Mutating a nanobody against a Leotiomycetes NAD(P)-binding protein

Target, the NAD(P)-binding protein: MASRKLILTISASLHLAGHPISSILSKQWSLAPPELSSRFENIGYQVDPTDPNTVSGLRKVIKERQWDGIIFGWCIRGHVEFTELFEKLVQVAFKELIKNRNGRVEGNEVKVMFCEGPGGLVKAVARNFPGGL

Starting nanobody: QVQLQESGGGSVQAGGSLTLSCAASGYPFSTLVLGWFRQAPGKENEGVAAIGSLRGYTTYADSVKGRFTISRDNAKDTVYLRMNSLKPEDTAIYYCASMFGLPLPEEFAAYWGQGTQVTVSS

Predicted starting complex, target first:
């Protein structure tokens, strides 16, 4: 049994819309074709824009697992008021991914991905992990 | 879970004014992005206005710019839509929504209120 690719989605959906990222991920993947959804496990990190520890919290989550991809969600990237927060999140993510590179085989790099909104999450994964449909 | 309740709908003559309110509960109000959508008879939902949480940035549909104003009162957990210079084309059910961001396409709405009717007669 081949193990699924592990995807981290970074979002402020709870604090902006009252909607946990886990619920968004569950819904969006339930709409995907089974041959696509069976290949991925997509776990959310809930960014709190008002928490001074939210950036260091992302760092800890990235360190805990061997991620195949990271999605930066619309809630942060799509709003000019979060430019500095987005910059810090990206910097932390890249720093940790570079550190973890030595444990990965060539050609199996972590994919950094973006989506345009909740409905773009599955599309972002599909275009970065071709191999079926 | 965010719960939203609209009020302030009713009937007005063209050129009149009306203010809608939306009371929010079930999640800390000050972090929410909130907006208004409307559905006219026989039409799809149209995003009308949205207001951000941190800096209070606003977005408006072109059809309402200069006539409608969205505002929020974090002390009262309430968002408002002040509608001036109303036209018969503004007749619709108006919905309050929590939003994933300021863009007005419907996919950015997360939780919805029950709606309040606004009727503008000639």
């Amino acid at each position: 049994m081949a193990s699924r690719k592990l995807i981290l989605t970074i979002s402020a959906s709870l604090h902006l819309a009252g909607h946990p990222i886990s619920s968004i991920l569950s819904k969006q993947w339930s709409l995907a074709p089974p041959e696509l959804s069976s290949r991925f496990e997509n776990i959310g990190y809930q960014v709190d824009p008002t928490d001074p520890n939210t950036v260091s919290g992302l760092r800890k989550v990235i360190k805990e697992r061997q991620w195949d991809g990271i999605i930066f969600g619309w809630c942060i990237r799509g709003h000019v008021e979060f430019t500095e927060l987005f910059e810090k999140l990206v910097q932390v993510a890249f720093k940790e991914l570079i550190k973890n590179r030595n444990g990965r085989v060539e050609g199996n790099e972590v994919k950094v991905m973006f989506c345009e909104g909740p409905g773009g999450l599955v599309k972002a994964v599909a275009r970065n992990f071709p191999g079926g449909l | 879970q965010v719960q939203l309740q609209e009020s302030g709908g009713g009937s007005v003559q063209a050129g009149g004014s009306l203010t809608l309110s939306c009371a929010a509960s079930g999640y800390p109000f000050s972090t929410l992005v909130l907006g208004w959508f409307r559905q006219a008879p026989g039409k799809e939902n149209e995003g009308v206005a949205a207001i951000g949480s941190l800096r209070g940035y606003t977005t408006y549909a072109d059809s309402v710019k200069g006539r409608f104003t969205i505002s929020r009162d974090n002390a009262k957990d309430t968002v408002y839509l002040r509608m001036n210079s109303l036209k018969p084309e503004d007749t619709a059910i108006y919905y309050c929504a929590s939003m994933f961001g300021l863009p007005l396409p419907e996919e950015f709405a997360a939780y919805w209120g029950q709606g309040t009717q606004v009727t503008v007669s000639s």

The target's site comprises S13 to H19, W74 to F82 and E116 to P118, with I24 and T50. Numbering runs sequentially along each chain, without an antibody scheme. Every structure here is modelled, and every verdict on binding is a prediction, not a measurement.

Each design mutates the reference, the best nanobody so far, initially the starting sequence. Mutated residues belong to the nanobody, and the residues they touch belong to the target.

Q: In CDR1, L32 rests on A17; in CDR3, A110 rests on H19. Is L32Y with A110T a good or bad idea for binding?

A: Bad idea; predicted binding drops. No reliable pose emerges, so contacts cannot explain why, though either larger side chain may crowd its neighbours.

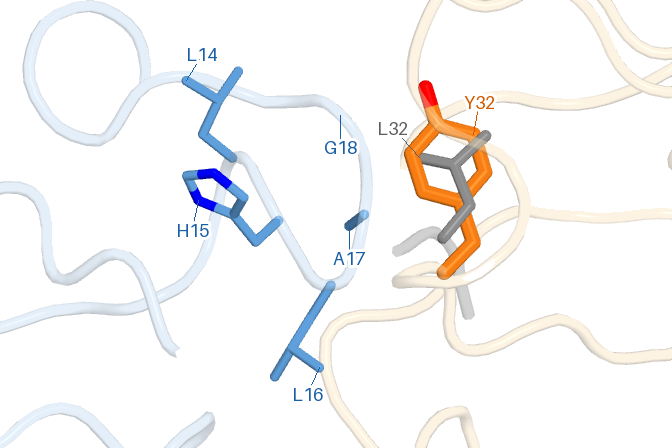
L32Y beside target L14 to G18, with the old side chain gray, the new one orange and target residues blue. These views use one predicted model apiece and draw its polar contacts as dashes; a bond that most other predictions lack is treated as absent in the text.

Q: F100 nestles among S13, A17, H19, I24, C75 and P118, while E107 grazes P118 and G119. True or false: F100A with E107Q changes predicted binding very little.

A: False; modelled binding deteriorates. The pose is uncertain, but removing the phenyl ring plausibly empties a largely nonpolar pocket.

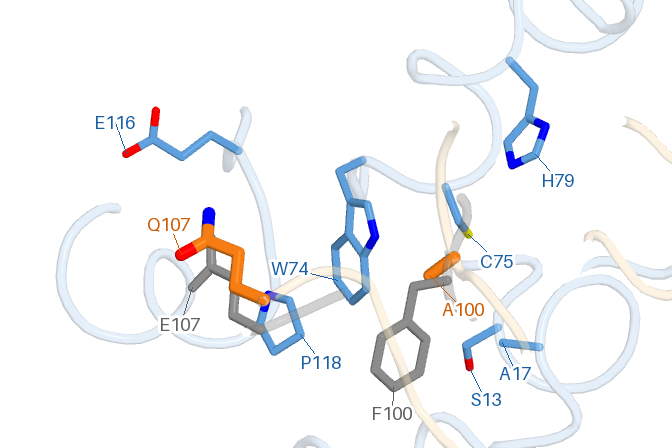
F100A and E107Q with target S13, A17, W74, C75 and P118.

Q: L32 touches A17, and V33 lies against L16, their backbones hydrogen-bonded. How does L32Y with V33A fare against the reference?

A: It is predicted to fare worse, with no dependable pose. Tyrosine may be too bulky at 32, though alanine also offers L16 less surface.

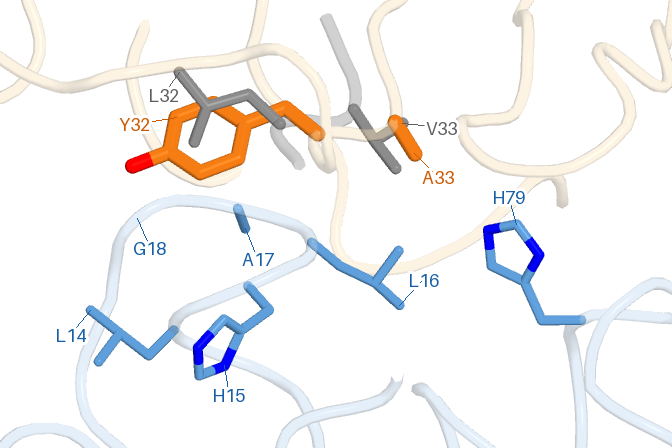
L32Y and V33A with target L16, A17 and H79.

Q: S98 touches A17 and hydrogen-bonds to its backbone; A110 meets H19. Would you expect S98V with A110Y to destabilise the complex?

A: Yes, the predicted destabilisation is large. The geometry is unresolved, but valine lacks serine's hydrogen-bonding hydroxyl, and tyrosine may not fit beside H19.

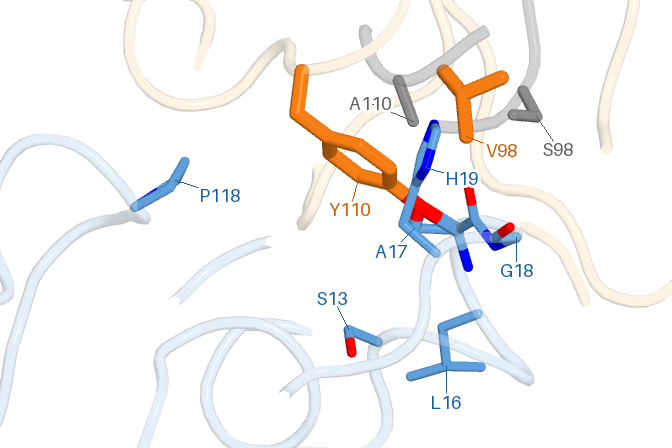
S98V and A110Y with target A17, G18 and H19.

Q: Y57 in CDR2 leans on V80, and F108 in CDR3 on W74. Y57F with F108H: good idea or bad?

A: Neither, really. Predicted binding holds steady, and the reference stays. F57 still covers V80, suggesting the hydroxyl is dispensable. H108 remains against W74 and hydrogen-bonds to it and to the E116 backbone, perhaps only repaying the cost of shedding water.

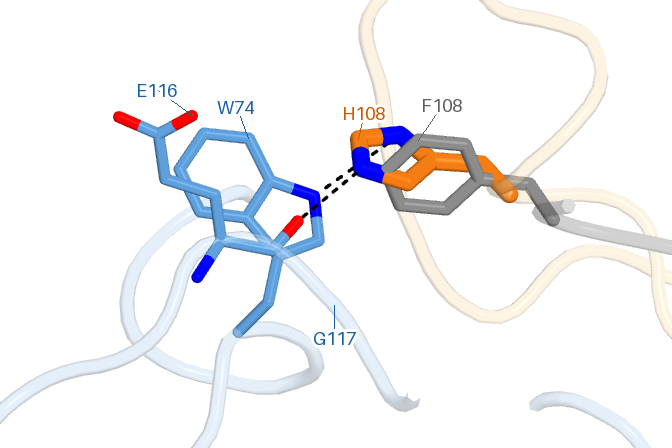
F108H with target W74, E116 and G117.

Q: L32 contacts A17, and R55 in CDR2 contacts E81. True or false: L32T with R55H changes predicted binding very little.

A: True, so the reference stands. T32 only brushes H15 and L16. The nanobody backbone at S53, H55 and G56 gains hydrogen bonds to target E81, while nanobody Y27 loses those to L14 and H15. Gains and losses may cancel.

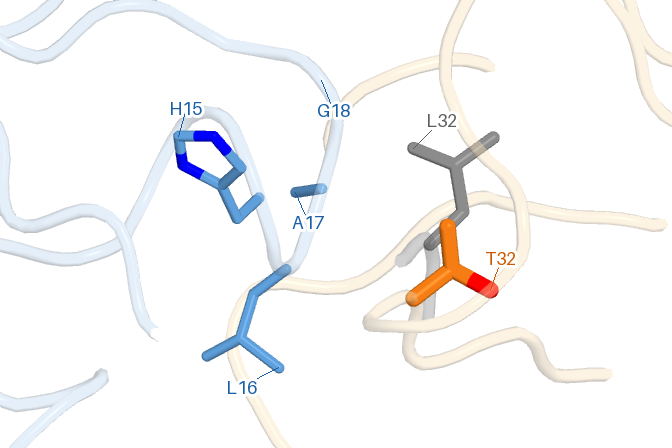
L32T with target H15 to G18.

Q: T31 in CDR1 sits against H15 and hydrogen-bonds to its backbone; L102 in CDR3 skims H79. How does T31R with L102P compare with the reference?

A: Its predicted binding is worse, and its placement unclear. Arginine may be too long to replace threonine's hydrogen bond, or proline may distort CDR3.

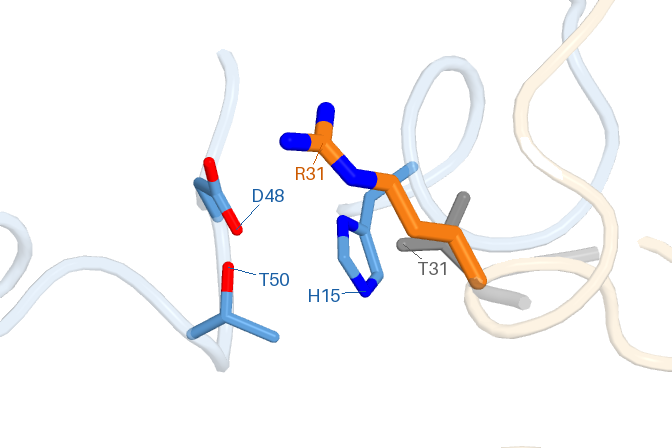
T31R with target H15, D48 and T50.

Q: In CDR3, P103 rests on W74 and A110 on H19. Would you expect P103N with A110V to destabilise the complex?

A: Yes, the modelled complex is likely destabilised. Without a trustworthy pose, lost proline rigidity and crowding by branched valine remain guesses.

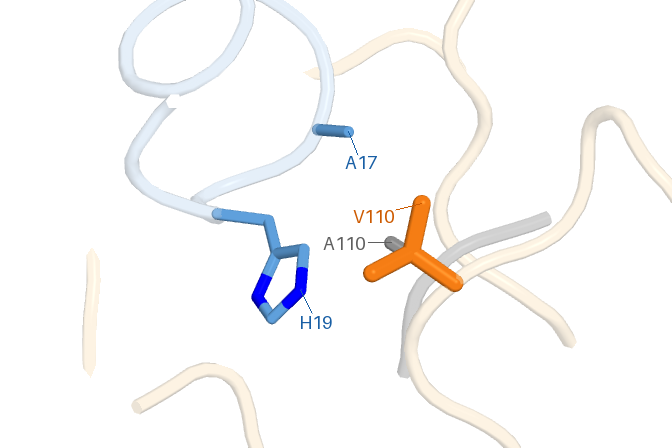
A110V with target A17 and H19.

Q: L32 meets A17, and A110 meets H19. Is L32I with A110L a good or bad idea?

A: Bad idea; predicted binding drops sharply, with no convincing pose. Limited room at 110 would fit the pattern: designs with threonine or valine suffer, and those with leucine or tyrosine suffer more. None isolates that position, however.

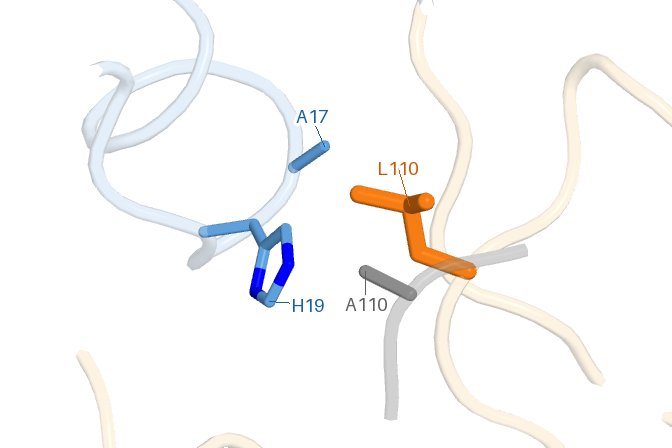
A110L with target A17 and H19.

Q: T31 hydrogen-bonds to the H15 backbone, and R55 lies against E81. True or false: T31R with R55E leaves predicted binding nearly unchanged.

A: False; computed binding deteriorates greatly. New contacts cannot be assigned, but E55 may repel target E81, compounding any cost of losing threonine.

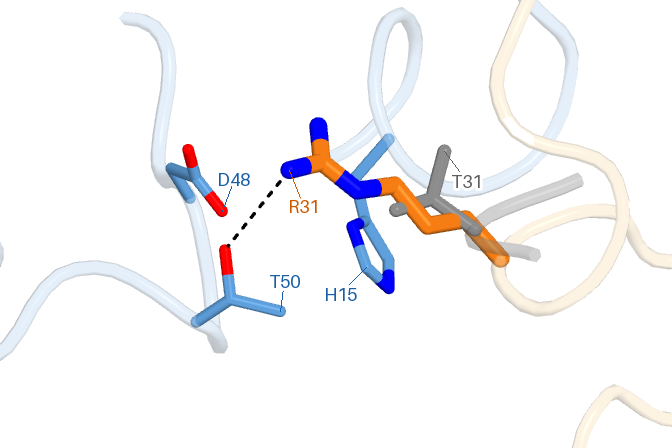
T31R with target H15, D48 and T50.

Q: L32 touches A17, while L54 in CDR2 covers E81 and F82. How does L32I with L54R fare?

A: Worse than the reference, by prediction. I32 scarcely reaches H15 to A17, and R54 keeps E81 but loses F82. Nanobody R55 also leaves E81, and Y27 loses its hydrogen bond to target H15. Poorer nonpolar packing may outweigh any added charge attraction.

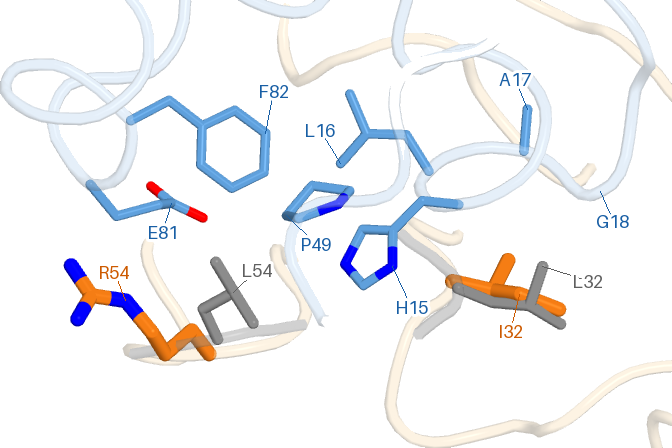
L32I and L54R with target A17, E81 and F82.

Q: V33 touches L16 and pairs with its backbone; Y111 in CDR3 lies on G18 and H19. Would you expect V33T with Y111F to destabilise the complex?

A: No, it is predicted to be stabilised, and this design becomes the reference. T33 keeps the backbone pairing and now touches and hydrogen-bonds to H79, while F111 retains tyrosine's contacts. Nanobody L102 gains a backbone hydrogen bond with G78. A hydroxyl near H79 plausibly helps, though neither mutation is tested alone.

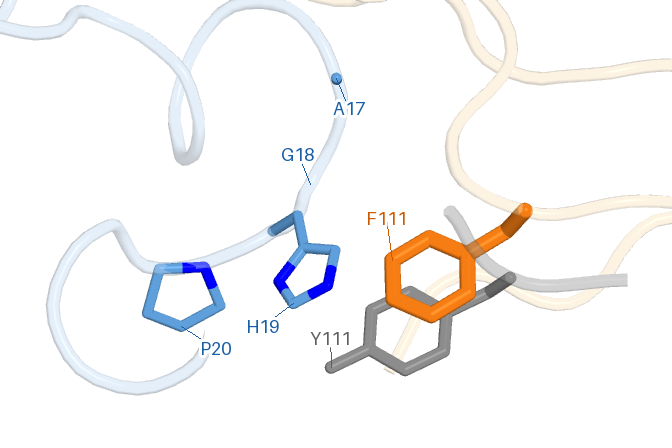
Y111F with target A17 to P20.

Q: Y27 in CDR1 contacts L14, H15 and G18, hydrogen-bonding to H15 and the L14 backbone. P103 now rests on G78. Y27H with P103T: good idea or bad?

A: Good idea; predicted affinity rises, and both mutations join the reference. H27 keeps the L14 bond and lies against L14 and G18, but loses H15. T103 makes no lasting contact. Nanobody F108 gains E116, while F100 loses W74. These contacts do not clearly explain the gain.

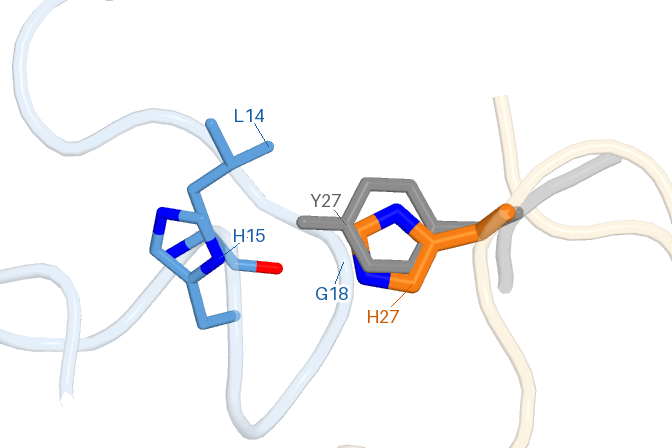
Y27H with target L14, H15 and G18.

Q: T33 hydrogen-bonds to H79 and the L16 backbone; G101 in CDR3 hardly reaches W74, G78 and H79. True or false: T33S with G101R changes predicted binding very little.

A: False; modelled binding improves, giving a new reference. S33 preserves threonine's bonds. R101 lies along W74 and G78 and hydrogen-bonds to the E116 backbone, despite the like charge of target R77 nearby. The backbones of nanobody S53 and Y57 gain bonds to E81, while F108 leaves W74 and A110 leaves H19. Arginine may fill space that glycine leaves empty, though serine could also contribute.

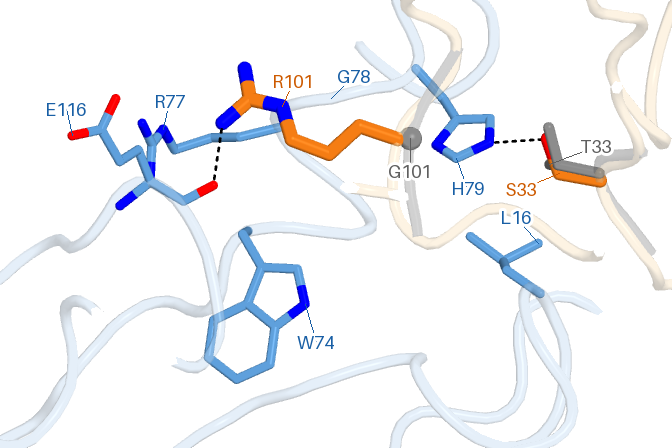
T33S and G101R with target L16, W74, R77, G78, H79 and E116.

Q: S33 hydrogen-bonds to L16 and H79. L54 covers E81 and F82, its backbone bonding to E81. How does S33N with L54E fare against the reference?

A: It is predicted to fare far worse. N33 keeps the hydrogen bonds but no longer nestles against H79. E54 loses F82, and the backbone bonds from nanobody positions 53, 54 and 57 to E81 vanish. Repulsion from E81 may displace CDR2, although asparagine's share is unknown.

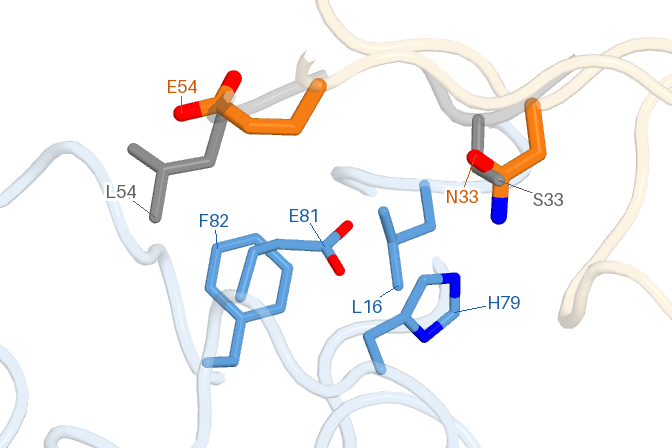
S33N and L54E with target L16, H79, E81 and F82.

The best design carries Y27H, V33S, G101R, P103T and Y111F. It has a confidently modelled interface and is predicted to bind far better than the start.

Its sequence: QVQLQESGGGSVQAGGSLTLSCAASGHPFSTLSLGWFRQAPGKENEGVAAIGSLRGYTTYADSVKGRFTISRDNAKDTVYLRMNSLKPEDTAIYYCASMFRLTLPEEFAAFWGQGTQVTVSS

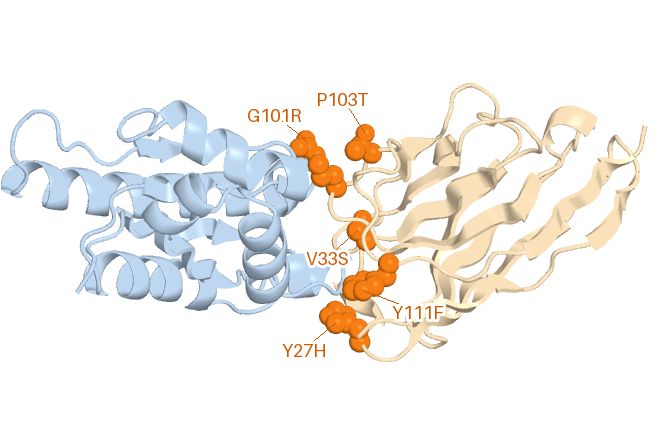
The final complex, with the target pale blue, the nanobody pale orange and side chains that differ from the start as orange spheres.

Because mutations come in pairs, preferences at single positions are inferences. Along target L14 to H19, the predictions favour a ring at nanobody position 27, hydrogen-bonding T31 and S98, leucine at 32 and an aromatic at 111. Position 33 suits a small hydroxyl side chain that reaches target H79 while its backbone pairs with L16. In CDR3, they favour F100 in its pocket and the long R101 across target W74 and G78. In CDR2, they favour nonpolar L54 against target F82, with backbone hydrogen bonds to E81.

On the nanobody, the predictions argue against anything larger than alanine at 110, tyrosine or isoleucine at 32, arginine at 31, removing the ring at 100, and acidic residues at 54 or 55, beside target E81.